Researcher: The target is RNA 2',3'-cyclic phosphodiesterase from Ectothiorhodospiraceae.

Target sequence: MTQRMFFALWPDDALREAIQARVPDGHGGRRVARDNLHLTLAFIGAADTAYAECLSLAASTVTMEPFEFELTGLGCFRKPGVLWLGDVVPRDPLVRLAQDLNTALIPCGFKPEAREYRPHVTVARKLKAPVARAPIHPIRWSVDGFCLVVSQPGPDGVRYEVVQRYPV

Starting minibinder: MKRNREKQFRRAIRFARRYLSSRAARKYERELRRALREGVPSRKAFRRIAREVMRDLEKEKRRRRRRR

Here is the predicted structure of the unmutated complex.
Amino acid sequence: MTQRMFFALWPDDALREAIQARVPDGHGGRRVARDNLHLTLAFIGAADTAYAECLSLAASTVTMEPFEFELTGLGCFRKPGVLWLGDVVPRDPLVRLAQDLNTALIPCGFKPEAREYRPHVTVARKLKAPVARAPIHPIRWSVDGFCLVVSQPGPDGVRYEVVQRYPV
Amino acid sequence: MKRNREKQFRRAIRFARRYLSSRAARKYERELRRALREGVPSRKAFRRIAREVMRDLEKEKRRRRRRR
């Protein structure tokens, strides 16, 4: 049995409302469901039970101090055609958390991405045309933890379930 | 919160049984029993044990490579 997994910052209801309010109309894409909004720290993909258990334990070794950042802009990735909120300020605490987590996962066989980490919240997919990068009214996000999330198939698309919160 | 840490501690021991040596697993079981007699482990104590288990995993992986 395998499940698709990732580690993420999981927004509360107030944050979800603020994020949705910043998504422009007319992008031609499909909006991400309110309950699926998140900011990925580490993407795992398919994991069997052994791999998932290792990753969960490894993530519990990560320390962090609470921090804040703002989402200050929107843009798109042309491949795979997604609209995002991002342009994180300040970047360093969030990037450090993602780096520390990625490093902690390596003993389990996790291979960190070589590409630069670009923190963002995907808010729409399957865009019909590119969306120009633009500032948004900033959204403040207070962070004191992160989550391990599994994706499950559902009748209306993917559903996410938080299976562990960190720190423990 | 404290019951959640006990649950996670027991998960760490099951992981050790499955992927580490029997000697390592018995070491961590002994540590759990001691900790539970003294109360539910603190967050710091759990993190320390988790780090030790992860170090033992790396040692085990290196040992298996050398047997080739």
């Amino acid at each position: 049995m395998t499940q698709r997994m990732f580690f993420a910052l999981w927004p509360d209801d107030a944050l979800r409302e603020a994020i949705q309010a910043r998504v422009p109309d007319g992008h031609g894409g499909r909006r991400v469901a309110r309950d699926n909004l998140h900011l990925t720290l580490a993407f795992i993909g398919a994991a069997d039970t052994a791999y998932a258990e290792c990753l969960s334990l490894a993530a519990s070794t990560v320390t962090m101090e609470p921090f804040e950042f703002e989402l200050t802009g929107l843009g798109c990735f042309r491949k795979p055609g997604v609209l995002w909120l991002g342009d994180v300020v300040p970047r360093d605490p969030l990037v450090r958390l993602a780096q520390d987590l990625n490093t902690a996962l390596i003993p389990c066989g996790f291979k960190p991405e070589a590409r630069e980490y670009r923190p963002h919240v995907t808010v729409a997919r399957k865009l019909k045309a590119p969306v120009a990068r633009a500032p948004i009214h900033p959204i403040r996000w207070s962070v004191d933890g992160f989550c391990l999330v599994v994706s499950q198939p559902g009748p209306d698309g993917v559903r996410y379930e938080v299976v562990q919160r960190y720190p423990v | 919160m404290k019951r959640n840490r006990e649950k996670q501690f027991r998960r760490a021991i099951r992981f050790a049984r499955r992927y580490l040596s029997s000697r390592a697993a018995r070491k961590y079981e002994r540590e759990l029993r001691r900790a539970l007699r003294e109360g539910v482990p603190s967050r710091k104590a759990f993190r320390r044990i988790a780090r030790e288990v992860m170090r033992d995993l790396e040692k085990e992986k290196r040992r298996r490579r050398r047997r080739r």

Modeller: All structures and binding effects here are computed predictions, not measurements.

Researcher: The first round makes Q8M and E58A in the binder. What happens?

Modeller: The modelled interface improves, and this design becomes the parent. In helix 1, M8 gives up glutamine's hydrogen bond to target Q164 but still rests against target V168. In helix 3, A58 loses glutamate's contact with target P107. Methionine may suit the nonpolar valine better, though either edit could be responsible.

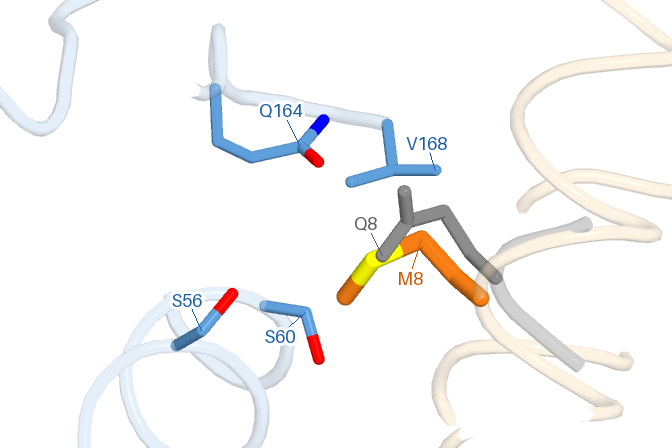
Q8M near target Q164 and V168, with the old side chain gray, the new one orange and target residues blue. Only one of the repeated predictions is pictured each time, with dashes for its possible hydrogen bonds; the text goes by what most predictions agree on, which may be fewer bonds.

Researcher: What about adding R5T and M54L?

Modeller: The pair is predicted to boost binding, and both carry forward. T5 in helix 1 drops arginine's contact with target V168, while L54 in helix 3 keeps methionine's partners, target L57, A58 and P107. Elsewhere, binder Y19 gains a hydrogen bond to target E53, and binder F46 and A50 reach target L57. Binder R43 loses its contact with target P167, and K61 its hydrogen bond to the target's P107 backbone. The helices may be settling more snugly around target L57.

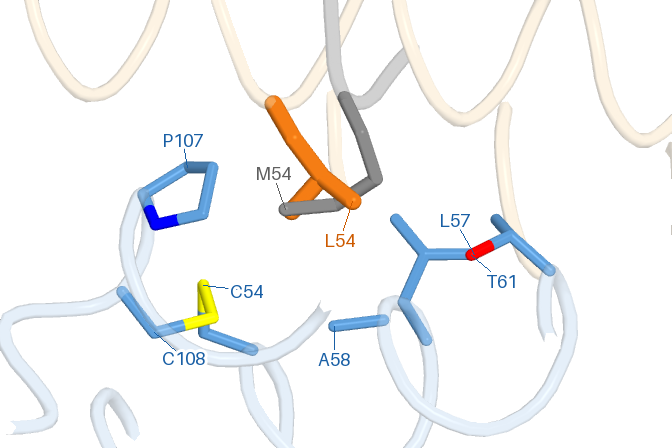
M54L beside target L57, A58 and P107.

Researcher: Next come F15M and L54I.

Modeller: That variant is predicted to bind much more weakly, so the parent stays. M15 in helix 1 still meets target E53, C54 and L57, and I54 still meets target L57, A58 and P107. Unchanged partners don't explain the drop. Shape may matter, since methionine lacks the flat ring and isoleucine branches closer to the backbone.

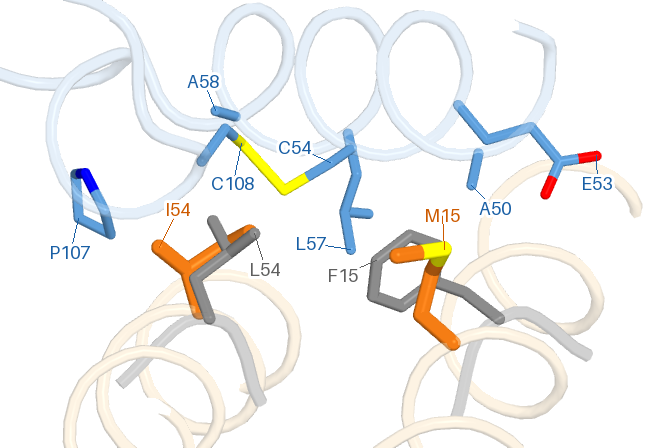
L54I and F15M with target E53, C54, L57, A58 and P107.

Researcher: How do M8T and A50M fare?

Modeller: The modelled interface deteriorates sharply, and neither is kept. T8 only grazes target V168, L57 and S60. In helix 3, M50 retains alanine's contact with target L57 and adds target T61, but binder F46 leaves target L57, and binder R18 and Y19 lose their salt bridge and hydrogen bond to target E53. Extra bulk may wedge the surfaces apart, although shortening binder residue 8 could also contribute.

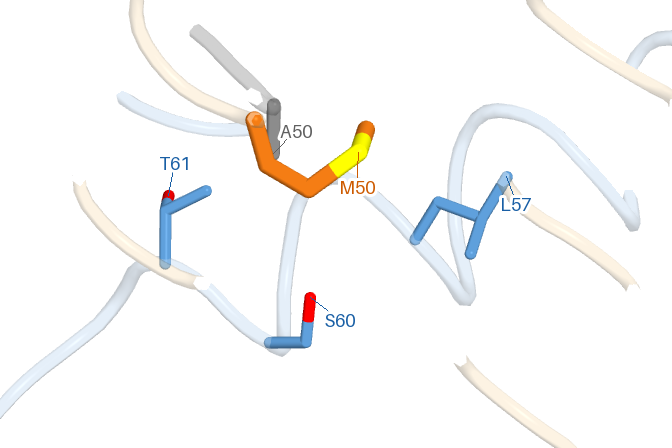
A50M near target L57, S60 and T61.

Researcher: And Y19Q with L57E on the binder?

Modeller: They are predicted to diminish binding greatly, leaving no reliable bound arrangement. In the parent, which stays, Y19 in helix 1 lies against target A50 and hydrogen-bonds to target E53, while binder L57 in helix 3 skims target C54. Losing the ring or placing a charge near that cysteine could each be costly.

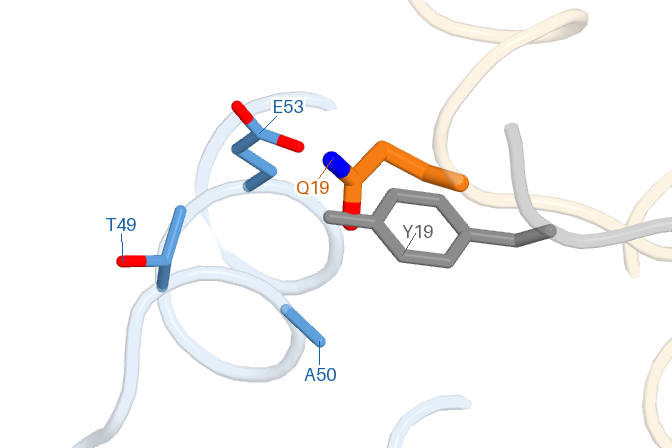
Y19Q laid onto the parent's pose, near target T49, A50 and E53.

Researcher: Suppose the edits are Y19F and A50V.

Modeller: Predicted binding is far weaker, so both are dropped. F19 still touches target A50 but has no hydroxyl to bond with target E53. V50 contacts target L57 and T61, while binder F46 and L54 both lose target L57. This resembles A50M and suggests crowding, though the missing hydrogen bond may matter too.

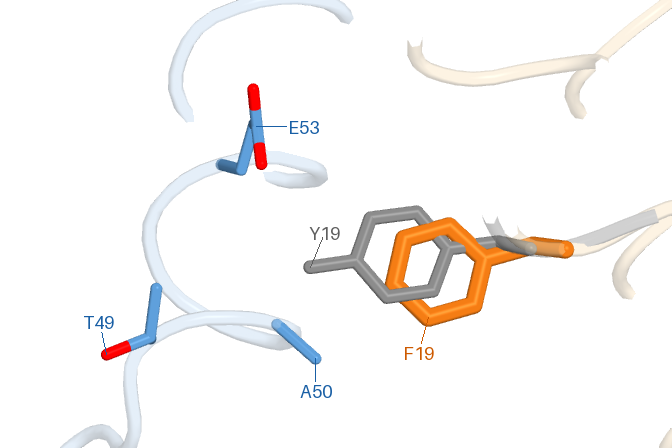
Y19F beside target T49, A50 and E53.

Researcher: This round combines A12S, F15E, R43K and A50L.

Modeller: Together they are expected to diminish binding severely, and the parent stands. The variant cannot be placed with confidence, so only the old contacts are available. Binder A12, F15 and A50 all adjoin target L57, A12 only lightly, and R43 in helix 3 hydrogen-bonds to the target's V168 backbone. Polar or charged groups beside a leucine plausibly fit poorly, but no edit can be singled out.

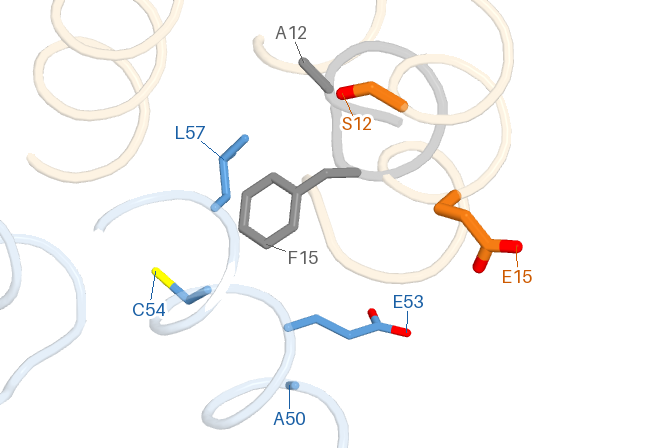
F15E and A12S laid onto the parent's pose, with target E53, C54 and L57.

Researcher: What do R11K and I49V do?

Modeller: Predicted binding is about the same, and the parent is retained. R11 in helix 1 hydrogen-bonds to target S56 and Q164, whereas K11 merely brushes them. Binder residue 49 in helix 3 has no lasting target contact in either form. Those hydrogen bonds seem to add little, at least while the positive charge remains.

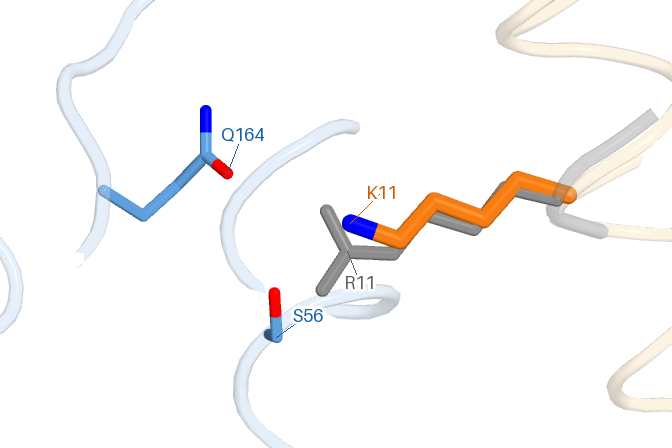
R11K with target S56 and Q164.

Researcher: Now take N4V, R11Q, F15M and Y19M.

Modeller: The modelled interface deteriorates badly, and these helix 1 edits are discarded. V4 loses a faint contact with target V168, and Q11 bonds only to target S56. M15 keeps target C54 and L57 but loses E53, and M19 no longer engages the target. Binder R14 gains a salt bridge to target E53, and binder R47 and K61 bond to the target backbone at V168 and P107. These polar gains apparently cannot offset the losses, which include both aromatic rings.

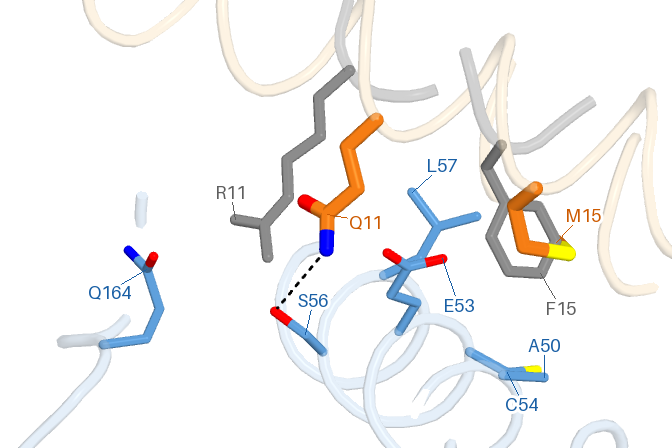
F15M and R11Q near target E53, C54, S56, L57 and Q164.

Researcher: What follows from F15G and L54V?

Modeller: The design is predicted to bind far more weakly, with no dependable placement, and is set aside. The parent's F15 and L54 cover target L57 from separate helices. Glycine and valine offer less nonpolar surface and favor helices less, so both packing and folding may suffer.

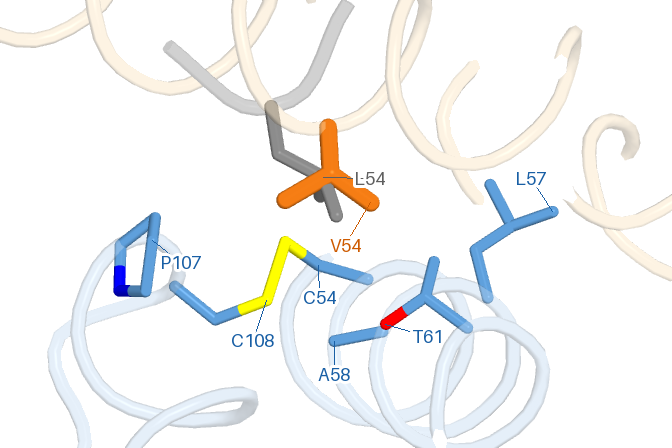
L54V near target L57, A58 and P107.

Researcher: How about M1S, N4A, K7R and L57Y?

Modeller: This design is predicted to bind more tightly and becomes the parent. S1 at the chain's start and A4 and R7 in helix 1 make no persistent target contact; of the residues they replace, only N4 grazes the target, at V168. Binder Y57 now sits against target C54, which leucine scarcely reaches. The larger ring is a plausible source of the gain, though it is not tested alone.

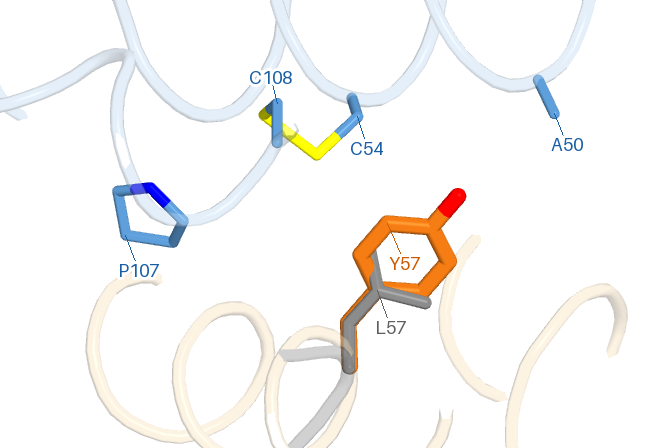
L57Y with target A50, C54, P107 and C108.

Researcher: From that parent, what about A12D, F15I, R51H and Y57M?

Modeller: A large loss of binding is predicted, and none carries forward. In the parent, A12 touches target L57, F15 spans target E53, C54 and L57, and Y57 meets target C54. Binder R51 in helix 3 lies along target T61 and bonds to its backbone. The variant's position is uncertain, but burying aspartate or removing two aromatic rings could disrupt this largely nonpolar patch.

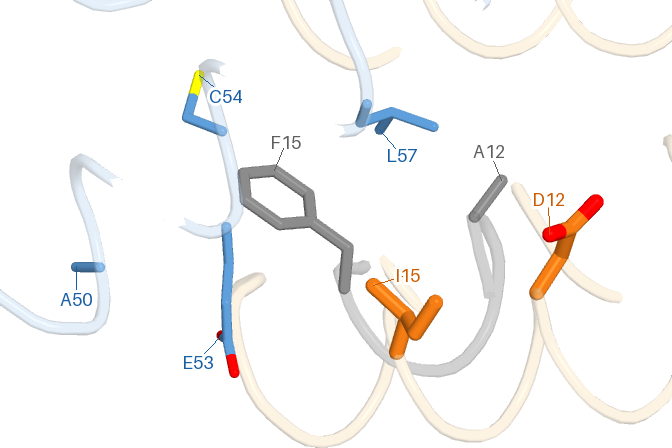
F15I and A12D laid onto the parent's pose, near target E53, C54 and L57.

Researcher: And K27R with R63E?

Modeller: They are predicted to diminish binding sharply, with no convincing complex, so the parent remains. Neither its K27 in helix 2 nor its R63 in helix 3 has a steady hold on the target, and the contacts don't explain this result.

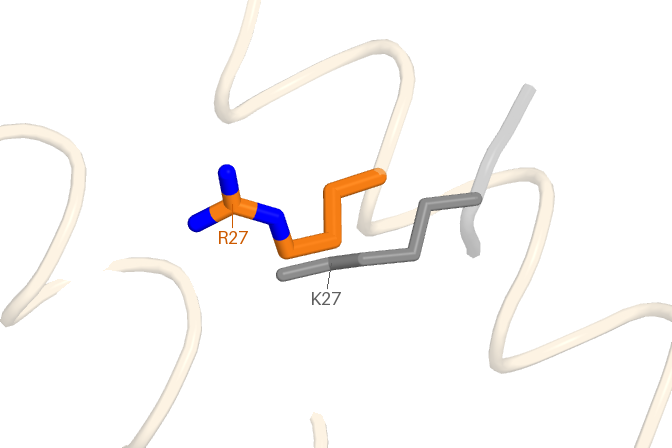
K27R laid onto the parent's pose, with no target residue close enough to draw.

Researcher: What happens with R11K and R51L?

Modeller: Modelled binding is essentially unchanged, and the edits are not adopted. K11 hydrogen-bonds to target S56, where R11 bonds to target Q164. L51 loses the backbone bond to target T61 but still leans on that residue, suggesting that nonpolar contact may suffice there.

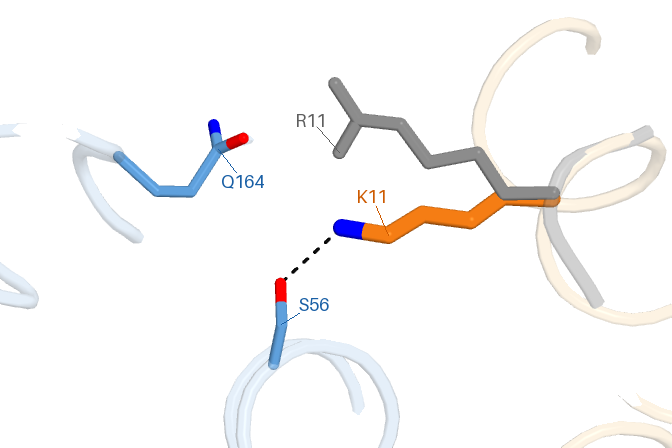
R11K beside target S56 and Q164.

Researcher: Consider F9I and F46L.

Modeller: The variant is predicted to bind more weakly, so the parent holds. Binder residue 9 in helix 1 has no stable target contact either way. L46 in helix 3 loses phenylalanine's contacts with target L57 and S60, although binder M8 picks up target S60. Leucine may lack the reach, but an effect of F9I on the binder's fold is also possible.

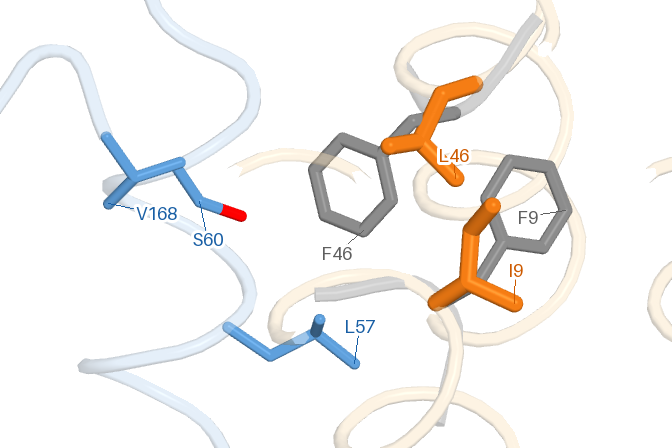
F46L and F9I with target L57, S60 and V168.

Researcher: What about Y57H and K61T?

Modeller: Much weaker binding is predicted, without a trustworthy bound structure, and both are rejected. In the parent's helix 3, Y57 rests on target C54 and K61 lightly touches target C108. Smaller, more polar histidine may cover the cysteine poorly, and threonine may destabilize the helix.

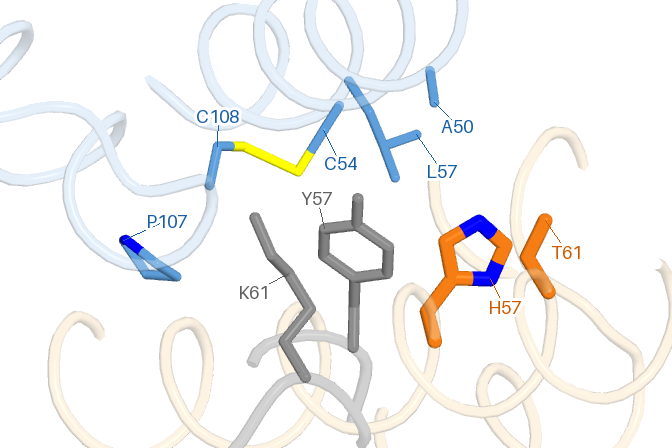
Y57H and K61T near target C54, P107 and C108.

Researcher: Which design comes out best overall?

Modeller: The one from round 11, carrying M1S, N4A, R5T, K7R, Q8M, M54L, L57Y and E58A. It is predicted to bind far more tightly than the start, with a confidently modelled interface.

Final sequence: SKRATERMFRRAIRFARRYLSSRAARKYERELRRALREGVPSRKAFRRIAREVLRDYAKEKRRRRRRR

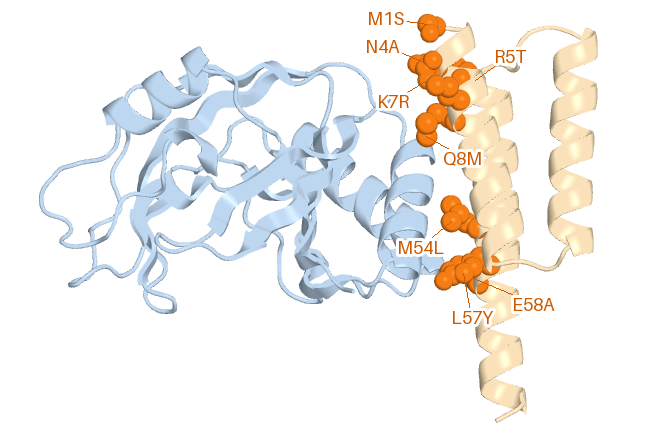
The final complex, with the target pale blue, the binder pale orange and side chains that differ from the start as orange spheres.

Researcher: What does this target want from a binder?

Modeller: The predictions favor close nonpolar packing around target L57 and C54, supplied by binder helices 1 and 3. On the binder, that means aromatic rings at F15, F46 and Y57, leucine at 54, and small alanines at 12 and 50. Binder M8 and A58 extend the final interface over target V168 and P107.

Around that core, they favor binder Y19, with its ring on target A50 and its hydroxyl on target E53, which also pairs with binder R18. Binder R43 bonds to the target's V168 backbone, and binder R47 lies on target T61 and T63. Binder positions 11 and 51 look more tolerant, accepting lysine and leucine respectively.

Because the edits come in groups, these preferences are inferences. On the binder, the predictions argue against removing the interface's aromatic rings, enlarging residue 50, branching residue 54 near the backbone, or putting acidic side chains at 12, 15 or 57.